# Mutations in a minibinder against CIA30

A site that mixes exposed hydrophobic side chains with charges and open loop backbone poses a chemical problem: a binder has to cover the nonpolar surface without stranding the polar groups beside it. Here such a site lay on Complex I intermediate-associated protein 30 (CIA30) from unclassified Actinomycetes, and the binder was a helical protein of 70 residues.

Target sequence: MLRRYRIFFIAFALPVIAACSTDEPRVESDKSRVVADKSTVAYDFTKKATVLGWSVQNDTVMGGVSESSNTWVEKQMVFSGNLSLENNGGFVSSFGPRDEKLPSLMNGATSIRLRATGDGNTYLFQLRSDNGPNYIQRFTTTPEKDEFYVLPLSDFTAVDWRLSEIPDAPALETSNIDQMGFYLVDKQAGPFRIAISSIGVSTK

Starting binder: DERAEAALKAIEALEDEFEEKVKNGELDRDVANYIEVSASFALLDFKDSKDFERRLVELLKRMKEALAAQ

Folding the sequences together gives this model.
Amino acid sequence: MLRRYRIFFIAFALPVIAACSTDEPRVESDKSRVVADKSTVAYDFTKKATVLGWSVQNDTVMGGVSESSNTWVEKQMVFSGNLSLENNGGFVSSFGPRDEKLPSLMNGATSIRLRATGDGNTYLFQLRSDNGPNYIQRFTTTPEKDEFYVLPLSDFTAVDWRLSEIPDAPALETSNIDQMGFYLVDKQAGPFRIAISSIGVSTK
Amino acid sequence: DERAEAALKAIEALEDEFEEKVKNGELDRDVANYIEVSASFALLDFKDSKDFERRLVELLKRMKEALAAQ
Repeated sequence: MLRRYRIFFIAFALPVIAACSTDEPRVESDKSRVVADKSTVAYDFTKKATVLGWSVQNDTVMGGVSESSNTWVEKQMVFSGNLSLENNGGFVSSFGPRDEKLPSLMNGATSIRLRATGDGNTYLFQLRSDNGPNYIQRFTTTPEKDEFYVLPLSDFTAVDWRLSEIPDAPALETSNIDQMGFYLVDKQAGPFRIAISSIGVSTK
Repeated sequence: DERAEAALKAIEALEDEFEEKVKNGELDRDVANYIEVSASFALLDFKDSKDFERRLVELLKRMKEALAAQ
């Protein structure tokens, strides 16, 4: 019994511990302008059309009852709803379209920059590869405060389809990244709301 | 116990099928990811081995249904 289920649970257990050590970083305030950053916007949510290109997916396919939507409010994409743990659920997500321009836009990038007004929840940002693993990094938002969240590419962890860490995975290859988005997970049940102005990349 | 072992093997075979179909363009990558992420959450926080076995059997059924509905 223990041996049979261990393979499955080993795949689940690894992300929890690694994520805790990197959650408290910093909020990169702009005082690090010492480095000549070059930033490029990938998704400008001040444009409604950009918001309409994003889709939500929730835990409902397996019987969960979480709810979420993307709405365009005051020139932001507002991702909001209610995360429920009922019926073995516990996630909501919002993802952009497959975008063949992302590999060239991300060329030479060292970080993701997300401008948002959060709710205090920790969100899981995901980069998806066309031919390779997906990569995740958690970031913890400050309630009611419009900030840039800087997610270094070196802090992303390769994961399988189940969001479990892949040991000895290939390094993140920006040339393979053609989609990005984020989840709310980690049993953060209840109402949530994050208002996002932009997602971009920088060479820091 | 024997049912749980069979269900786990069948889930692993479905995961391999998902990967192959995505590679061949027969299954949308986002649909595969959605089903597998959902499956992972359905198994979290089981209470005991009976609960785990029950969840595995139900999960296998739901994964097959979700794949067929796409």

All structures and binding changes were computed rather than measured, and reflected a model's assessment of each predicted interface. Each mutant was built on, and compared with, the best design so far, called the parent sequence.

## N33Y

For the binder carrying N33Y, predicted association with the target was disfavored relative to the parent sequence. N33, in binder helix 2, had packed against target R128, whereas the mutant could not be placed reliably. The aromatic ring may have been too bulky for that space.

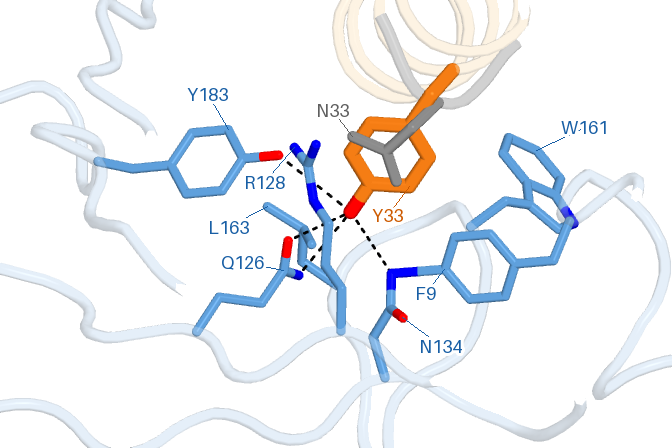
N33Y, with the old side chain in gray, the new one in orange and target residues, including R128, W161 and Y183, in blue. Throughout, dashed lines are the polar contacts of just the one model drawn; a bond that most other predictions lack is treated as absent in the text.

## Y34Q

The Y34Q mutant was predicted to bind about as strongly as the parent sequence, which was retained. Y34, in helix 2, had lain against target Q57, N58, V61 and F91, hydrogen-bonding to T60 and the backbone of N58 and V61. Glutamine kept the Q57 and V61 packing and the N58 bond, suggesting that the ring was dispensable.

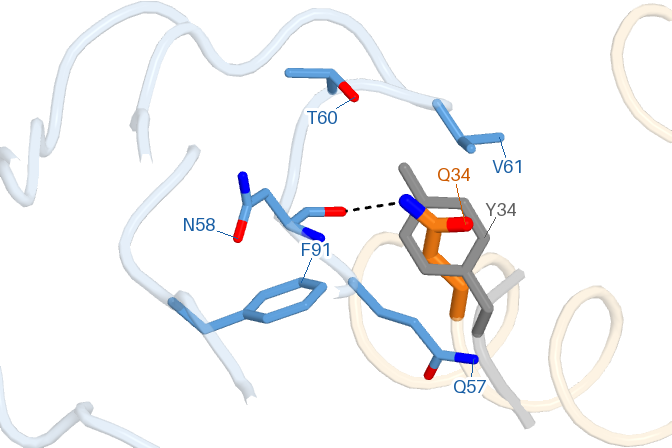
Y34Q with target Q57, N58, T60, V61 and F91.

## R29K/A39E

The R29K/A39E mutant showed far poorer predicted binding. In helix 2, R29 had formed a salt bridge with target D178 and hydrogen bonds to Q179 and the S129 backbone, while binder A39 only grazed target M62. No dependable complex emerged, and the loss could not be assigned to either mutation.

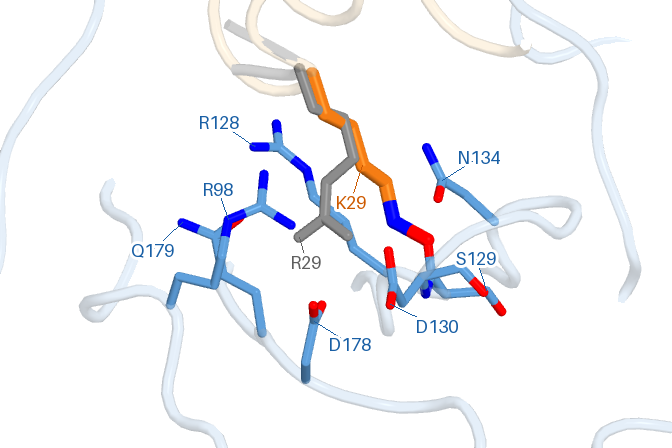
R29K with target R98, S129, D178 and Q179 among the residues drawn.

## R29T

After R29T, the predicted affinity was lower. The binder's placement became uncertain, leaving no contacts to compare. Threonine, short and neutral, presumably could replace neither the arginine's salt bridge to target D178 nor its far-reaching hydrogen bonds.

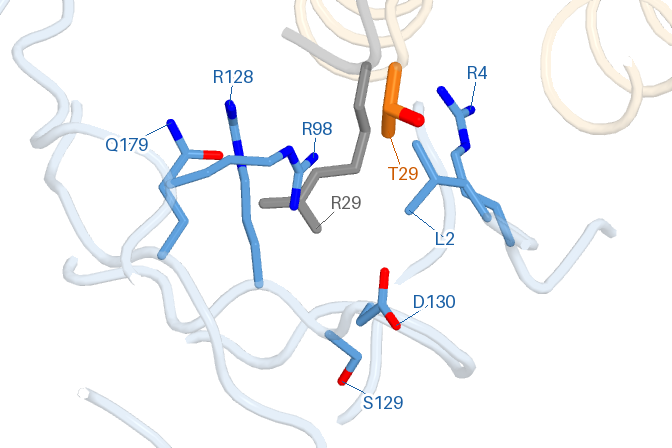
R29T with target residues including R98, R128, S129 and Q179.

## S38D

With S38D, modelled association was disfavored relative to the parent sequence. The small S38 of helix 2 had rested against target M62 and F91, and the mutant found no well-defined binding mode. Burying a carboxylate against these nonpolar side chains was probably costly.

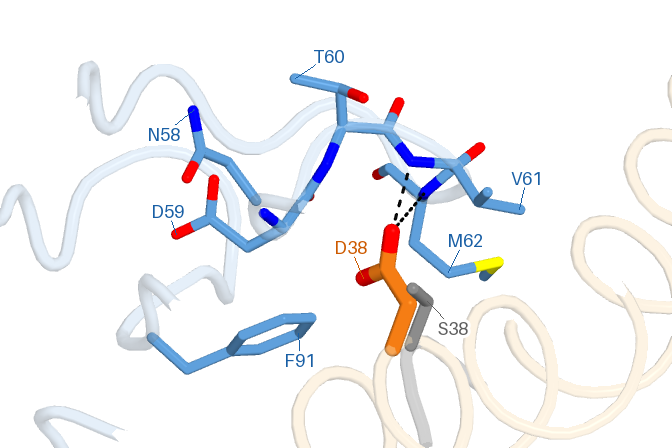
S38D with target residues including D59, M62 and F91.

## S38W/L43M

The S38W/L43M mutant was predicted to bind far less strongly than the parent sequence. L43, also in helix 2, had made no persistent target contact, and the mutant could not be positioned with confidence. Tryptophan may have crowded target M62 and F91, although its effect was not separated from that of L43M.

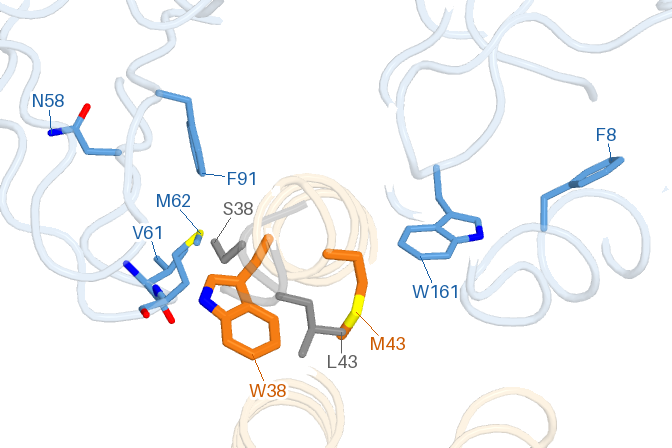
S38W/L43M with target residues including F8, V61, M62 and F91.

## Y34N

The Y34N mutant showed far better predicted binding and became the parent sequence. Asparagine kept the packing against target Q57 and the hydrogen bond to the N58 backbone, giving up the tyrosine's other contacts. The binder shifted, and its R62 gained a hydrogen bond to the backbone of target M62. That bond had also appeared with Y34Q, so it could not alone explain the gain. The shorter amide may have let helix 2 seat better against the target loop.

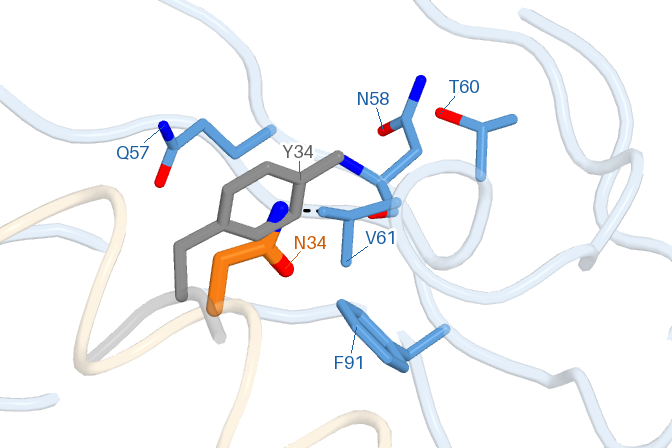
Y34N with target Q57, N58, T60, V61 and F91.

## F41Y/L44E

After F41Y/L44E, the computed affinity was higher, and both helix 2 mutations were carried forward. F41 had packed against target G90, F91 and V185, whereas the tyrosine left V185 and added F12, N88 and G89. Binder L44 had only brushed target K187, and the glutamate had no lasting partner. The binder moved again, bringing its R29 against target R128 and W161. A hydroxyl-bearing ring may have suited the exposed backbone of the glycine-rich loop, but neither mutation was tested alone.

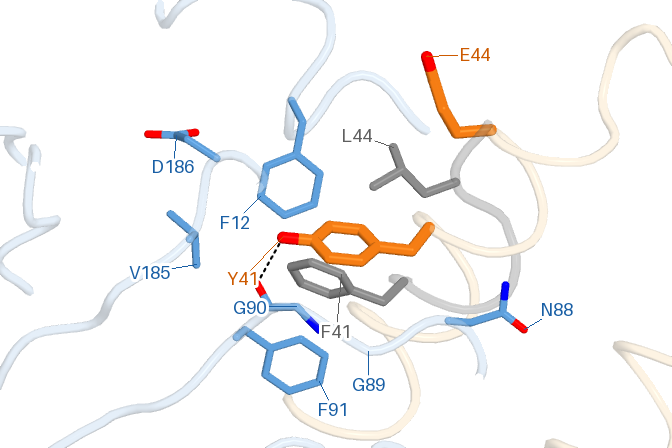
F41Y/L44E with target residues including F12, N88, G89, G90, F91 and V185.

## I35V

For the binder carrying I35V, predicted association was less favorable than for the parent sequence. I35, in helix 2, had touched both V61 and M62 of the target, but valine reached only M62. Binder N34 also lost its hydrogen bond to the target V61 backbone, so isoleucine's extra carbon probably helped to hold this loop.

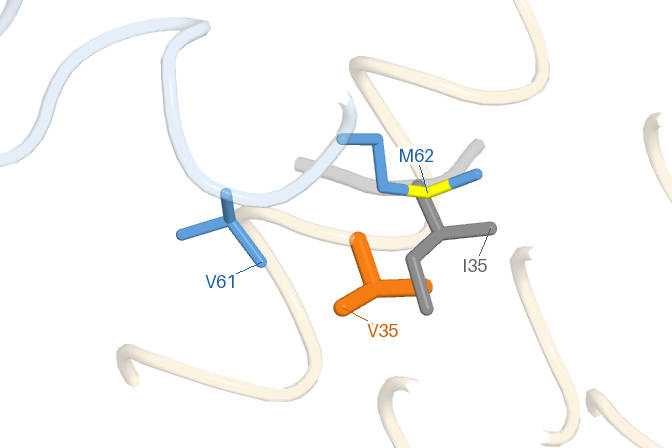
I35V with target V61 and M62.

## Y41A

The Y41A mutant was expected to bind far more weakly than the parent sequence. The tyrosine had covered target F12 and the stretch from N88 to F91, whereas alanine scarcely reached N88 and G89. The binder shifted, and its N33 lost contact with target Y183. A large ring at position 41 thus appeared to anchor the helix.

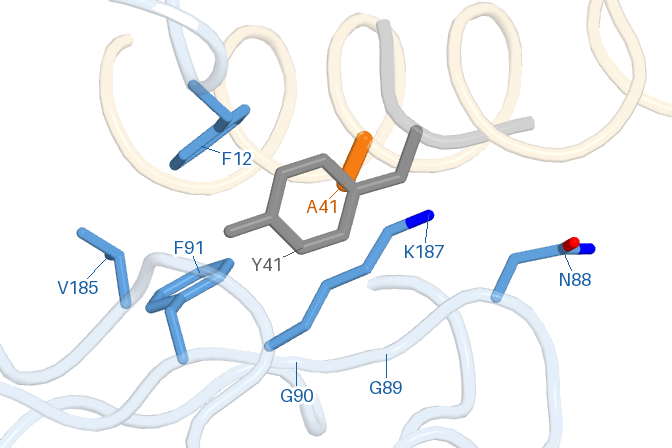
Y41A with target residues including F12, N88, G89, G90 and F91.

## N34D

The N34D mutant showed much poorer binding in the prediction. In the parent sequence, N34 now hydrogen-bonded to the backbone of target N58 and V61 and packed against D59, V61 and F91. Aspartate kept most of this but exchanged the N58 bond for one to Q57. Although similar in size to asparagine, it lacks the amide hydrogen-bond donor, and its charge was probably unwelcome beside target D59.

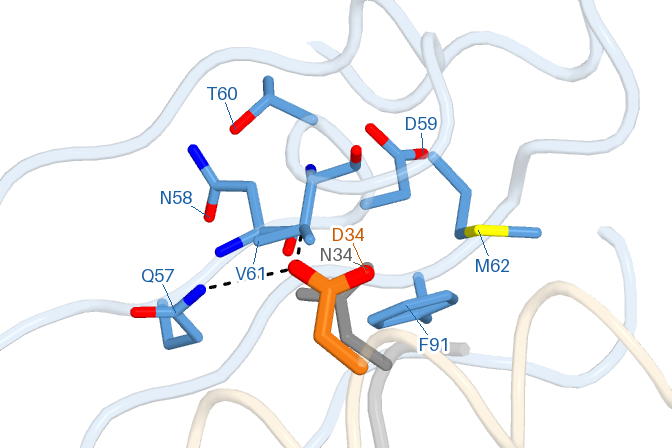
N34D with target residues including Q57, N58, D59, V61 and F91.

## V37T

After V37T, the modelled affinity was far lower. V37, in helix 2, had nestled against target F91, R162 and L163, of which threonine retained only F91. Replacing a methyl group with a hydroxyl changes shape little, so the loss pointed to a need for nonpolar surface here.

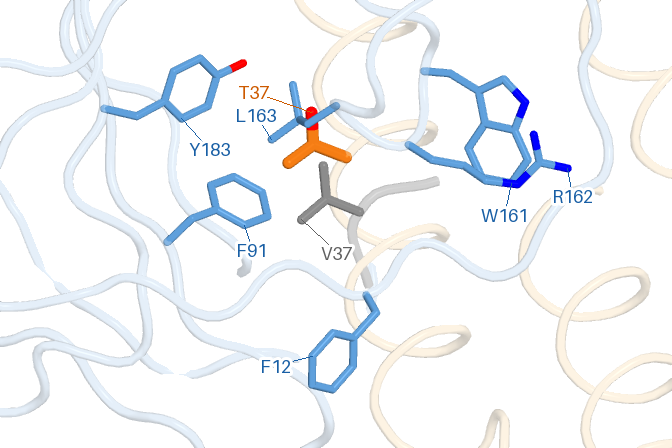
V37T with target residues including F91, R162 and L163.

## L43F/M63Y

With L43F/M63Y, computed association was strongly disfavored relative to the parent sequence. Binder L43 had by now come to rest on target F9, and binder M63, in helix 3, on target M62. Neither aromatic replacement held a steady contact, and the binder was displaced. The rigid rings may have fitted poorly, but their separate effects were unresolved.

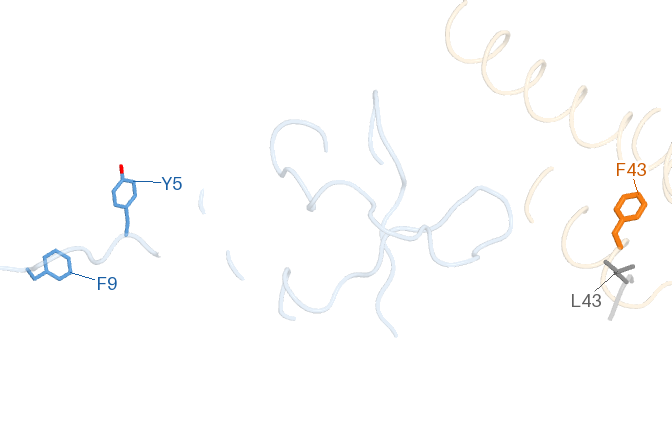
L43F with target Y5 and F9.

## F52K

The F52K mutant was predicted to bind roughly as well as the parent sequence and was not kept. Neither side chain at this helix 3 position made a stable target contact. The binder shifted so that its E19 and A32 met target W161 while its R29 left it, with little net effect.

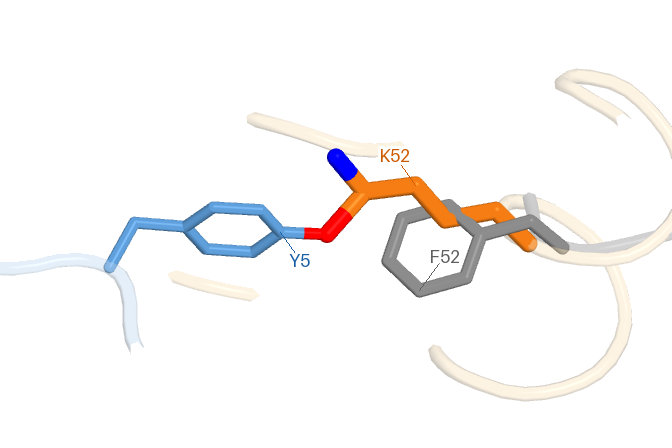
F52K with target Y5, the old binder being laid onto the new pose.

## K47I

The K47I mutant showed far poorer modelled binding. Position 47 lay in a binder loop, where neither lysine nor isoleucine engaged the target consistently. The binder moved, its D30 losing packing against target Q57 and its N33 against target Y183, but the contacts did not reveal why.

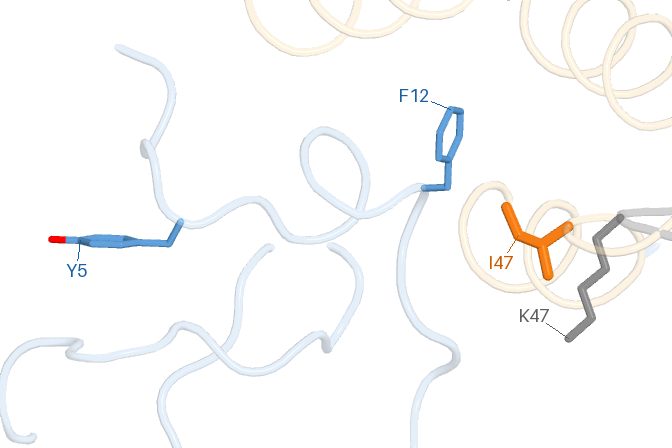
K47I with target Y5 and F12.

## F18L

After F18L, the predicted affinity was higher, and the mutation was kept. Neither residue at this helix 1 position had a steady target contact. Binder E19 and A32 gained packing against target W161, while binder N33 lost its contact with target Y183. Leucine may have adjusted how the helices packed together, but similar changes had accompanied I35V, so these contacts did not by themselves explain the gain.

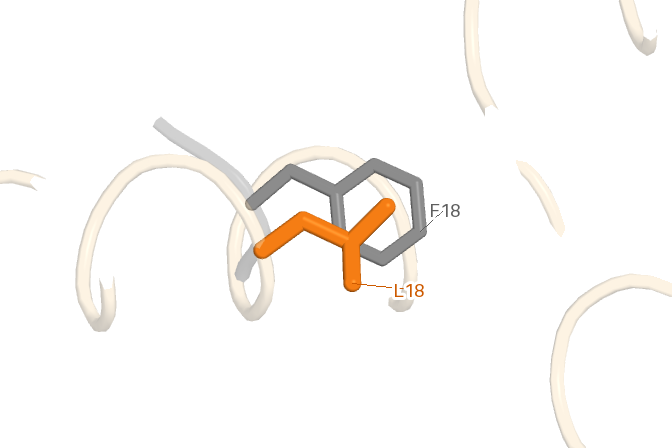
F18L, with no target residue near enough to be drawn.

## V37L

For the binder carrying V37L, predicted association was about on par with the parent sequence, and valine was retained. Leucine met the same target residues, F91, R162 and L163, although binder N34 lost its bond to the target V61 backbone. Taken with V37T, this suggested that the position tolerated a little extra bulk better than polarity.

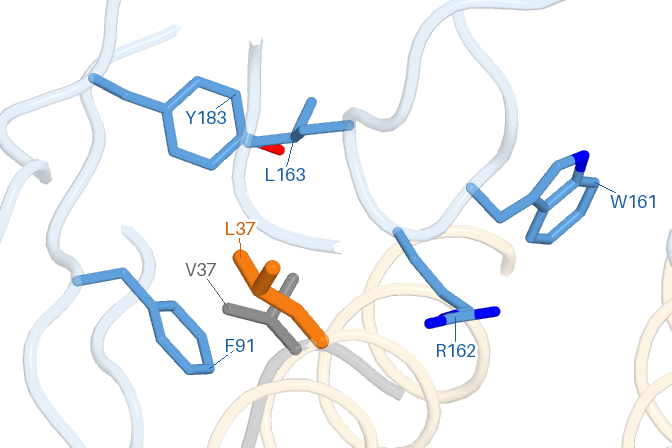
V37L with target F91, W161, R162, L163 and Y183.

## F18L/Y34N/F41Y/L44E

The best design overall carried F18L/Y34N/F41Y/L44E. It was predicted to bind far better than the starting binder, through a confidently modelled interface.

Final binder: DERAEAALKAIEALEDELEEKVKNGELDRDVANNIEVSASYALEDFKDSKDFERRLVELLKRMKEALAAQ

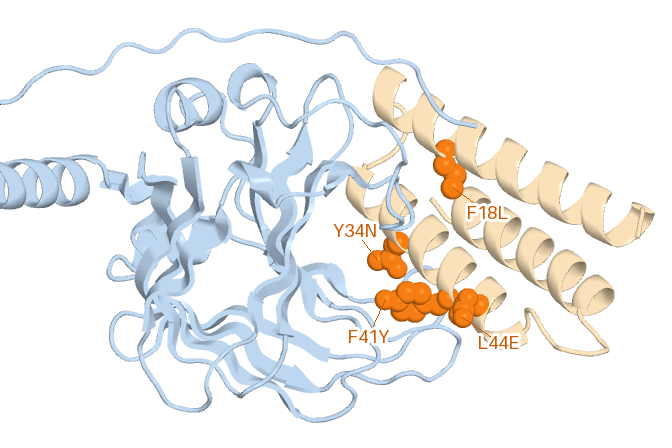
The whole final complex, with the target in pale blue, the binder in pale orange and the side chains of F18L/Y34N/F41Y/L44E as orange spheres.

The predictions favored an interface carried by binder helix 2 across target V61, M62 and F91. On the binder, they preferred a short neutral amide at position 34 to bond with the loop backbone, isoleucine at 35, an aliphatic residue at 37, the small serine at 38 and an aromatic ring at 41. Around this core, binder R29 hydrogen-bonded to target N134 and the S129 backbone, binder N33 and helix 1 lay against target W161, and helix 3 covered target M62.

The predictions argued against acidic residues at binder positions 34 and 38, a hydroxyl at 37, a bulky ring at 33 and shorter side chains at 29, 35 and 41. Positions without steady target contacts also mattered, with leucine favored over phenylalanine at 18 and lysine over isoleucine at 47.